# Reading a nanobody interface on a bacterial DUF3781 protein

The nanobody covers a mostly helical surface of a bacterial DUF3781 domain-containing protein. One stretch of this surface is rich in glutamate, another carries lysines and leads into a short loop, and hydrophobic side chains lie among the charges.

Target sequence: MNEALKVSITKGFKNTLLGFVRIRKNLDVTHFSDIETEAFIEEILLSTPLEDIETKGKNHYFRCVEKNAILTVNAHRLTIITAKTINNSLRTKKVT

Starting nanobody: EVQLAESGGGLVEPGGSLRLSCAASGRTVSDLDVGWGRQAPGKQRELVATIFILGGIHYVDSVKGRFTISRDNAKNTVYLQMNSLKPEDTAVYYCNALGRDRGGARFESWGQGTQVTVSS

Co-folded model of the target and the binder:
Amino acid sequence: MNEALKVSITKGFKNTLLGFVRIRKNLDVTHFSDIETEAFIEEILLSTPLEDIETKGKNHYFRCVEKNAILTVNAHRLTIITAKTINNSLRTKKVT
Amino acid sequence: EVQLAESGGGLVEPGGSLRLSCAASGRTVSDLDVGWGRQAPGKQRELVATIFILGGIHYVDSVKGRFTISRDNAKNTVYLQMNSLKPEDTAVYYCNALGRDRGGARFESWGQGTQVTVSS
Repeated sequence: MNEALKVSITKGFKNTLLGFVRIRKNLDVTHFSDIETEAFIEEILLSTPLEDIETKGKNHYFRCVEKNAILTVNAHRLTIITAKTINNSLRTKKVT
Repeated sequence: EVQLAESGGGLVEPGGSLRLSCAASGRTVSDLDVGWGRQAPGKQRELVATIFILGGIHYVDSVKGRFTISRDNAKNTVYLQMNSLKPEDTAVYYCNALGRDRGGARFESWGQGTQVTVSS
């Protein structure tokens, strides 16, 4: 993964507007318009540091702590195939 | 469709400044991701700065702290203020817009470019 590929993915992803409904629900932004959803996805992709992008096969996992999101991009189809918030995995397990 | 017209390029000495303008027509810049790419001789075009619909801004590392992108919705125009220019910034600078048409299809548009030359 390099900066040029990250930019290419950001410019080229091809989710349908119906796919945006699922993404909005999974990211807890159901109030966003289609335009706002597109822009939010792009901000997540571009603002994710290269060291926080993991590649497994055809999939790139964008872990964007700043935007509280994990996006999985299939590079073959140029689509966001999963979206979820970063959940309780950051929770510290101290004496309860 | 969106039409993009760049201006403000020119010849400048190292350390100098230029302000590029990208005037849009056909679409409102507040409904698009608008930015600047550049292409130096013999190199691939690279995106250098973007202002997103929601107002977020991204710069590539080579221009951070020197270039500032801004948007004026009343003039339907996006600016790139380039300070502390270096010979390595010499390129044709292109305005870029990303959006969706009325059918939901994604589109990308580029302007015709404006030459920036940084030379002593």

Numbering runs sequentially along each chain, without an antibody numbering scheme. All structures and effects here are computed, and none has been confirmed by experiment. Swaps are always in the binder, and each candidate is built on the running best and compared with it.

## CDR contacts along the acidic helix

Phe52Asn, in CDR2, comes out behind the starting design in the prediction. Phe52 lies against target Glu42, Glu43 and Leu46, whereas the asparagine variant has no reliable pose. A small amide probably cannot replace a ring that covers both a leucine and the nonpolar stems of glutamates.

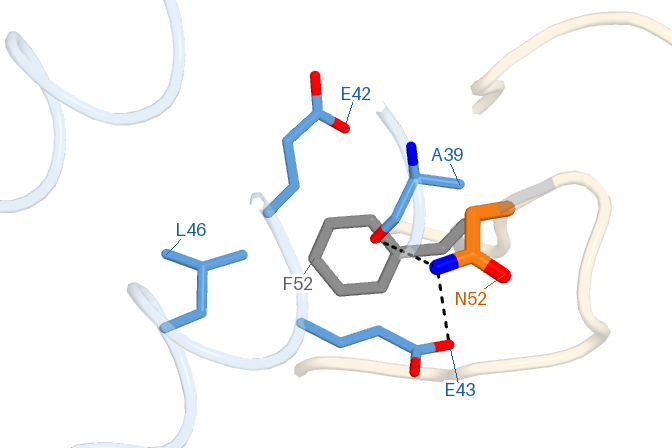
Phe52Asn beside target Glu42, Glu43 and Leu46, with the old side chain gray, the new one orange and target residues blue. Here and below, any dashes link polar atoms that lie close in one sampled model; the discussion ignores those that don't recur across predictions.

With Arg100Tyr in CDR3, predicted affinity decreases. Arg100 forms a salt bridge with target Glu38, which tyrosine cannot do. The variant is not placed with confidence, so it is unclear whether the lost charge or the ring's shape matters more.

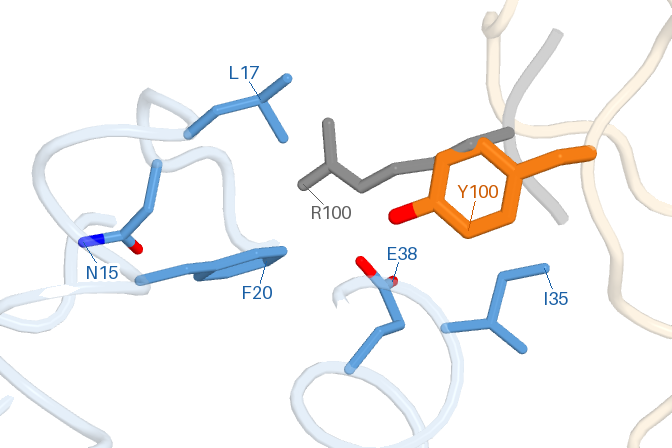
Arg100Tyr near target Phe20, Ile35 and Glu38.

Asp33Arg in CDR1 together with Glu108Tyr in CDR3 is computed to be unfavorable. Asp33 sits near the like charge of target Glu42, so reversing it looks reasonable. However, Glu108 packs against target Lys11 and forms a salt bridge with it. Losing that pairing could outweigh any relief, though the uncertain pose leaves either swap suspect.

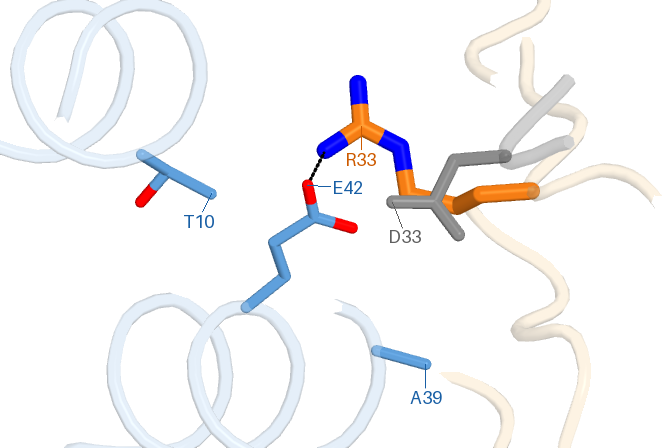
Asp33Arg with target Thr10, Ala39 and Glu42.

The candidate carrying Arg100Tyr and Arg106Ser falls behind in the prediction. Arg106, also in CDR3, hydrogen-bonds to the backbone of target Thr10, rests on Phe13 and Glu38, and forms salt bridges with Glu38 and Glu42. Serine is too short to span these sites, but no dependable pose emerges, and Arg100Tyr is already unfavorable alone.

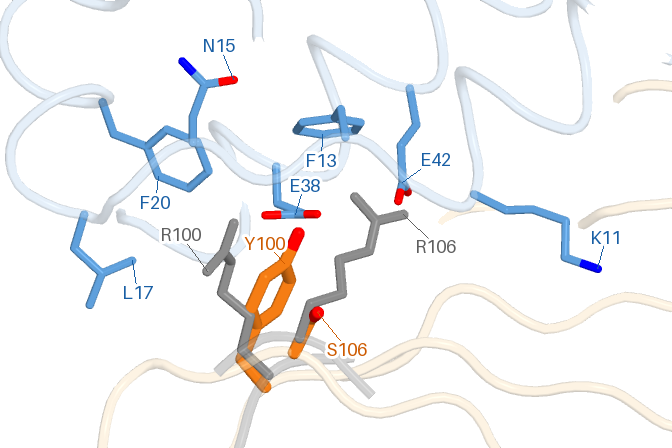
Arg106Ser and Arg100Tyr overlaid on the earlier pose, near target Phe13, Glu38 and Glu42.

Predicted affinity decreases for Phe52Leu, Arg100Asn and Gly104Leu combined. They remove the ring over target Leu46 and a charge partner of target Glu38, while adding bulk at a CDR3 glycine with no lasting contact. The complex is too uncertain to apportion the loss.

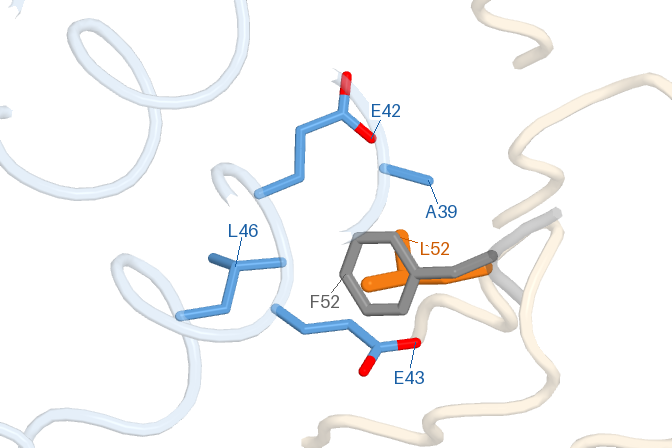
Phe52Leu next to target Glu42, Glu43 and Leu46.

Leu54Asp, in CDR2, is unfavorable in the calculation. Leu54 leans on target Glu36 and Ala39. No trustworthy pose shows the replacement, but trading that packing for a short, negatively charged side chain beside an acidic helix is a plausible cost.

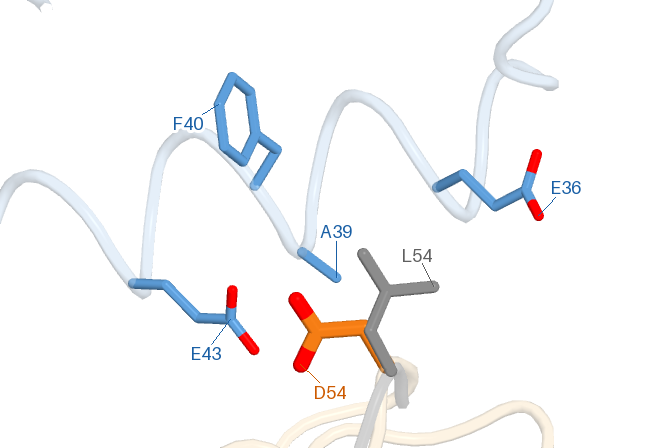
Leu54Asp laid onto the earlier pose, by target Glu36, Ala39 and Glu43.

Arg100Leu paired with Arg106Tyr comes out behind in the prediction. Both arginines originally form salt bridges with target Glu38, and neither replacement is charged. With no settled pose, this candidate alone cannot say which arginine is missed.

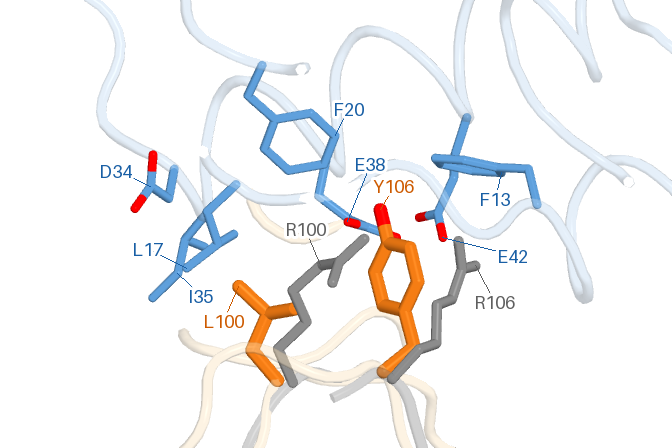
Arg106Tyr and Arg100Leu superposed on the earlier pose, around target Phe13, Ile35, Glu38 and Glu42.

Arg100Met with Arg106Asp also lowers predicted affinity. The same salt bridges are given up, and position 106 now brings negative charge to a site bordered by target Glu38 and Glu42. Repulsion is a reasonable guess, although the variant cannot be positioned reliably.

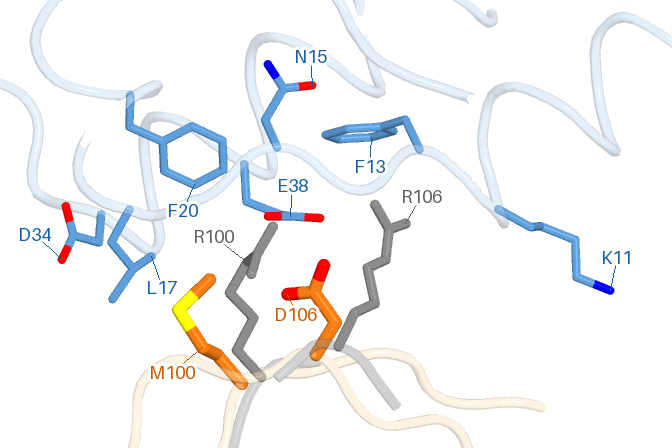
Arg106Asp and Arg100Met on the earlier pose, with target Phe13, Phe20 and Glu38.

The CDR2 swaps Ile53Trp, Gly56Tyr and His58Lys are computed to be unfavorable together. Beforehand, Ile53 rests on target Ala39, Gly56 grazes Glu43, and His58 lies on Leu46. Large new rings might crowd the loop, but the pose is too doubtful to show it. The starting design is still the running best.

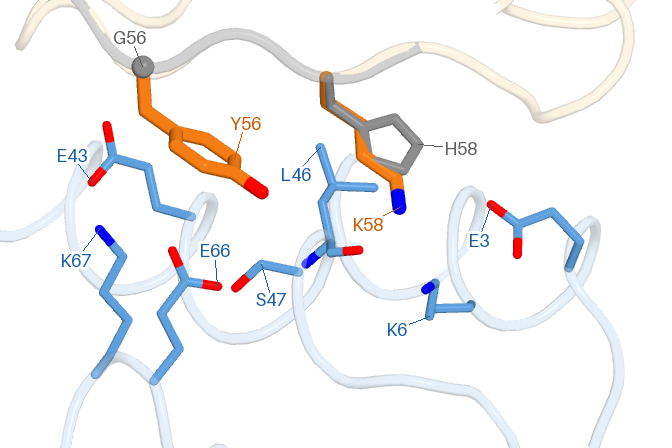
His58Lys and Gly56Tyr overlaid on the earlier pose, near target Glu3, Glu43 and Leu46.

## The surface around target Ile35 and Ala39

Arg100Leu by itself comes out far ahead in the prediction and becomes the running best. The salt bridge to target Glu38 gives way to packing against Asp34, Ile35 and Glu38. Binder Asp33 also settles against target Ala39 and Glu42, though it now lies near the like charge of Glu38 too.

Position 100 apparently suits a compact, branched hydrophobe better than a long cation or a tyrosine ring. Since the earlier Arg100Leu candidate differs only by Arg106Tyr, its loss can now be traced to that swap.

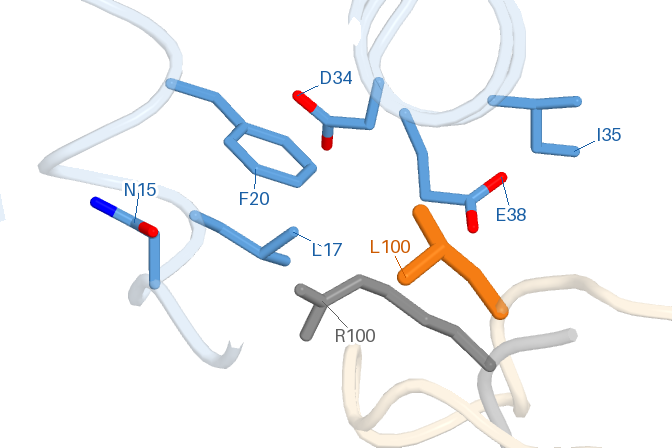
Arg100Leu among target Phe20, Asp34, Ile35 and Glu38.

Adding Leu54Glu, His58Tyr and Ala105Val makes predicted affinity decrease sharply. In the running best, Leu54 packs against target Phe32, Glu36 and Phe40, His58 covers Leu46, and Ala105 in CDR3 has no stable partner. Charge in place of hydrophobic packing could hurt, but there is no credible pose to confirm it.

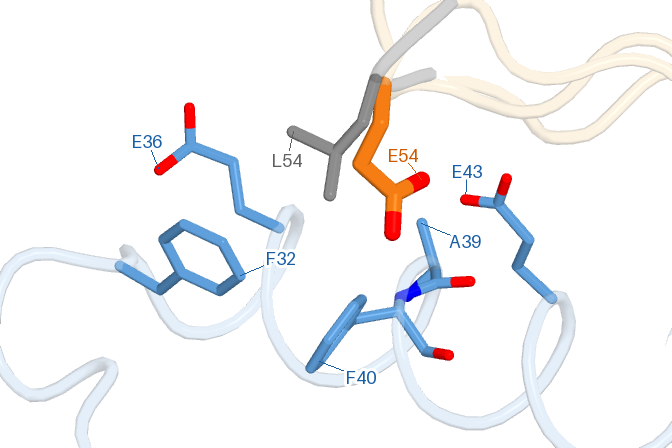
Leu54Glu placed on the earlier pose, near target Phe32, Glu36 and Phe40.

Asp33Asn, Leu54Glu and His58Tyr together are computed to be favorable, and all three are carried forward. Asn33 sheds the charge clash, keeps its packing, and hydrogen-bonds to target Glu42 and the backbone of Ala39. Tyr58 stays on target Leu46 and adds a hydrogen bond to Glu3.

Glu54 looks less comfortable, losing the leucine's packing and sitting near the like charge of target Glu36. Binder Phe52 also loses contact with target Glu42, as does Ile53 with Ile35. This candidate differs from the previous one by having Asp33Asn and lacking Ala105Val, so either difference may explain the reversal.

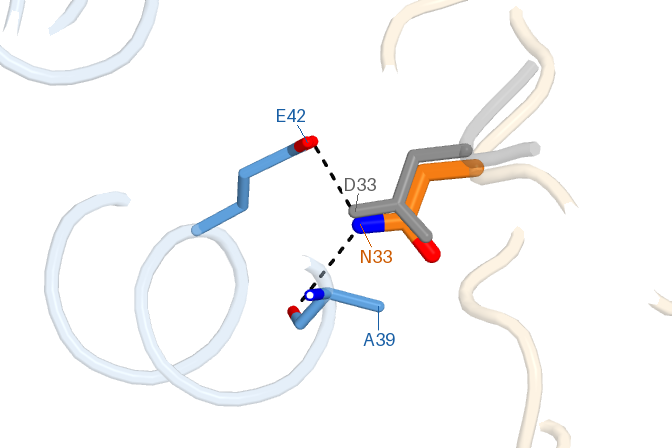
Asp33Asn facing target Ala39 and Glu42.

Predicted affinity increases with Asp31Ser and Glu54Thr, making this the running best. Position 31, in CDR1, only brushes target Ile35 before and after. Thr54 ends the repulsion with target Glu36 and instead packs against Glu43 and hydrogen-bonds to it. That is the more visible change, but both swaps remove negative charge near an acidic surface, and neither is tested alone.

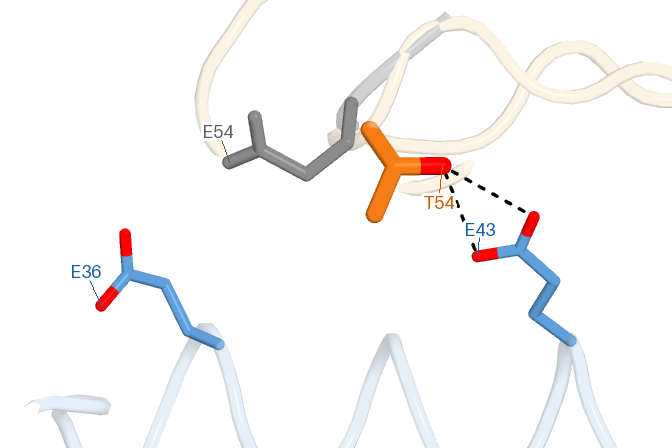
Glu54Thr with target Glu36 and Glu43.

## From the target's Phe13 loop to Glu43

Tyr58Phe with Arg106Ser lands far behind in the prediction. Phenylalanine lacks the hydroxyl that reaches target Glu3. Arg106 by now hydrogen-bonds to the target backbone at Thr10, Lys11 and Phe13 while pairing with Glu38 and Glu42. Losing that network is the likelier cause, though the variant has no convincing pose and the swaps are not separated.

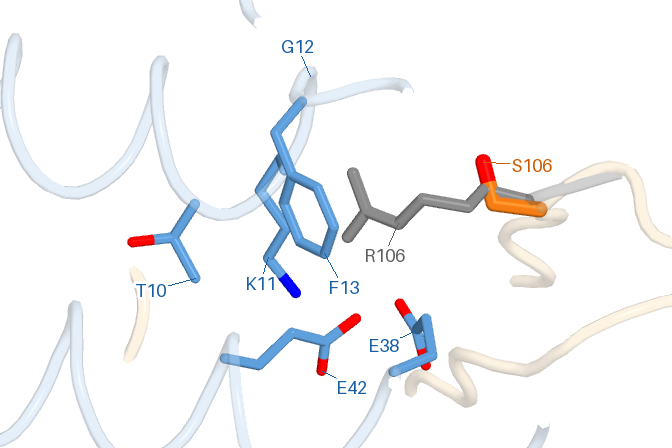
Arg106Ser beside target Thr10, Lys11, Phe13, Glu38 and Glu42.

Thr50Leu, Gly99Tyr and Arg106Lys are computed to be unfavorable as a set. Position 50 in CDR2 still only skims target Leu46, and Tyr99 in CDR3 loses the glycine's faint contact with Glu38 and Glu42. Lys106 keeps the Glu38 salt bridge and the backbone bonds to target Thr10 and Lys11, but lets go of Phe13 and Glu42. Binder Asn33 stops packing on target Glu42. A lysine amine seems unable to cover as much as arginine's broad guanidinium group, although the other swaps may contribute.

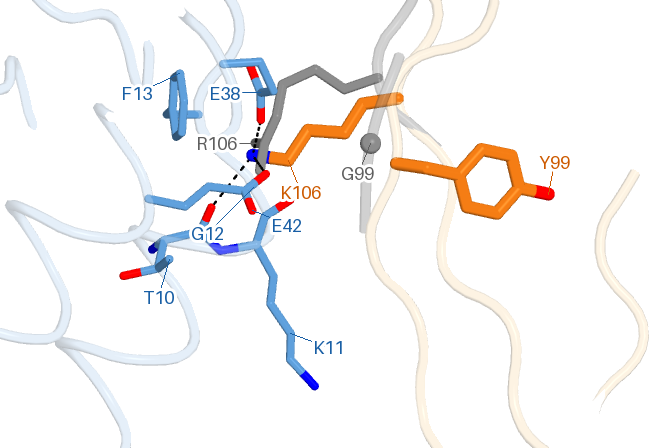
Arg106Lys and Gly99Tyr near target Lys11, Phe13, Glu38 and Glu42.

Thr54Gly alone brings a large decrease in predicted affinity. The hydrogen bond and packing with target Glu43 disappear, leaving a glancing contact with Ala39, and the whole binder shifts. Binder Leu47 and Thr50 now meet target Lys11, and Phe52 meets Thr10, but Asn33 loses its hold on Ala39 and its packing on Glu42. The side chain at 54 probably helps hold the binder in register, and glycine may also loosen the loop.

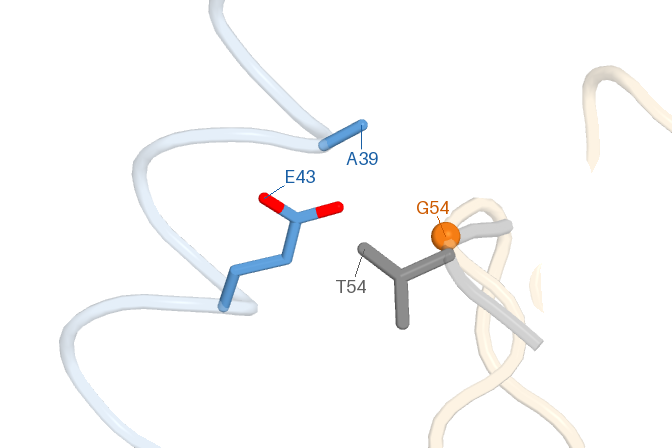
Thr54Gly with target Ala39 and Glu43, the old binder laid onto the new pose.

## CDR2 and CDR3 between target Lys11 and Ile35

The CDR3 swaps Leu98Trp, Gly99Lys and Glu108Thr are computed to be strongly unfavorable. Leu98 packs on target Lys11 and Glu42, whereas Trp98 touches only Glu42, with a hydrogen bond. Lys99 finds no steady partner, and Thr108 gives up the salt bridge and packing with target Lys11.

Binder Phe52 and Thr54 gain some packing along the acidic helix, but Asn33 loses its hydrogen bonds. Releasing target Lys11 and disturbing Asn33 probably both contribute.

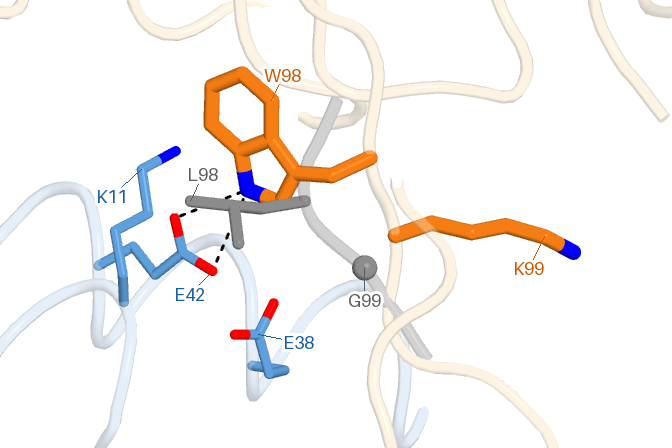
Leu98Trp and Gly99Lys around target Lys11, Glu38 and Glu42.

Thr54Tyr with Asn96Trp comes out about level in the prediction, so the running best stays. Tyr54 moves the hydrogen bond and packing from target Glu43 to Glu36. Trp96, at the base of CDR3, lies against target Lys11, where asparagine had no steady contact. Binder Ile53, Val60 and Leu98 gain packing on target Glu36, Glu3 and Thr10, respectively. The contacts do not explain why these additions bring no net gain.

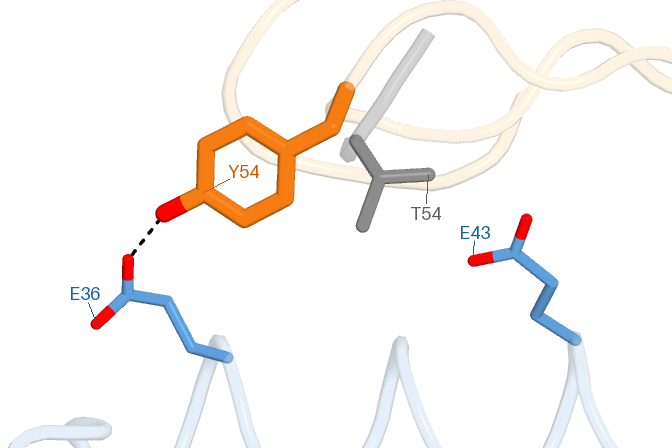
Thr54Tyr near target Glu36 and Glu43.

For Ser31Lys with Leu100Phe, predicted affinity decreases. Lys31 merely grazes target Ile35, as serine does. Phe100 retains the leucine's packing on target Phe20, Asp34, Ile35 and Glu38 and extends to Leu17, while binder Asn33 loses its packing on target Glu42. The ring may nudge the binder out of place, which would fit the result for tyrosine here, but Lys31 cannot be ruled out.

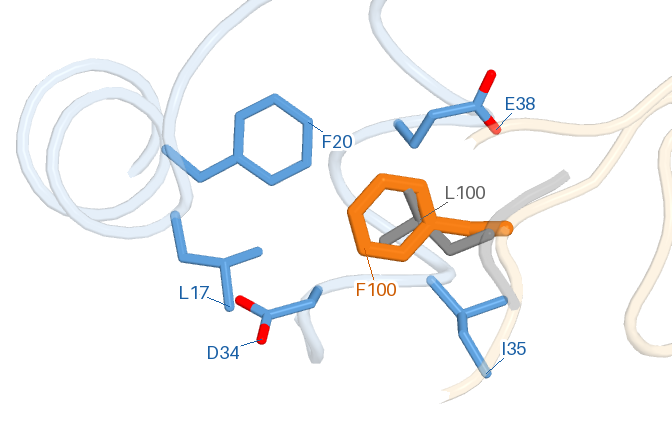
Leu100Phe among target Leu17, Phe20, Asp34, Ile35 and Glu38.

## The interface as a whole

The best design overall carries Asp31Ser, Asp33Asn, Leu54Thr, His58Tyr and Arg100Leu. It comes out far ahead of the start in the prediction, with a confidently modelled interface.

Final nanobody: EVQLAESGGGLVEPGGSLRLSCAASGRTVSSLNVGWGRQAPGKQRELVATIFITGGIYYVDSVKGRFTISRDNAKNTVYLQMNSLKPEDTAVYYCNALGLDRGGARFESWGQGTQVTVSS

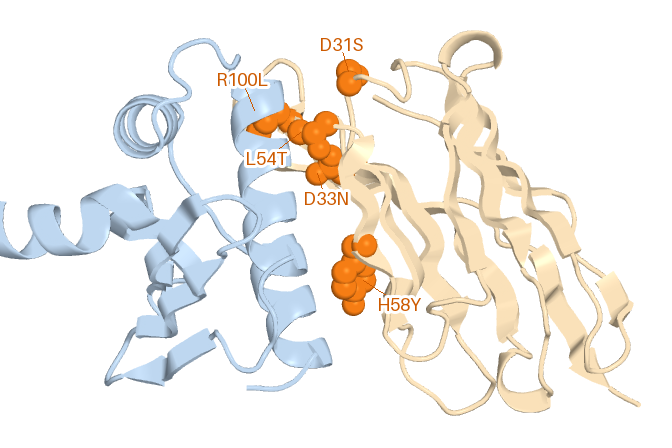
The final complex, with the target pale blue, the binder pale orange and side chains that differ from the start as orange spheres.

The predictions favor arginine at binder position 106, tying the target's Thr10 to Phe13 backbone to Glu38 and Glu42. At 100 they favor leucine against target Phe20 and Ile35, the clearest gain from a single swap. Phe52 supplies a ring over target Glu43 and Leu46, supported by Ile53 on Ala39 and framework Leu47 on Val7 and Leu46. Leu98 and Glu108 hold target Lys11 through packing and opposite charge.

Elsewhere, the target's glutamates appear to prefer neutral hydrogen-bond donors: Asn33 for Glu42, Thr54 for Glu43 and Tyr58 for Glu3, although each arrives alongside other swaps. The predictions argue against acidic side chains facing the acidic helix, glycine at 54, aromatic rings at 100, and giving up Phe52 or Arg106. Nor do they reward positive charge everywhere on this acidic surface, where shape seems to matter just as much.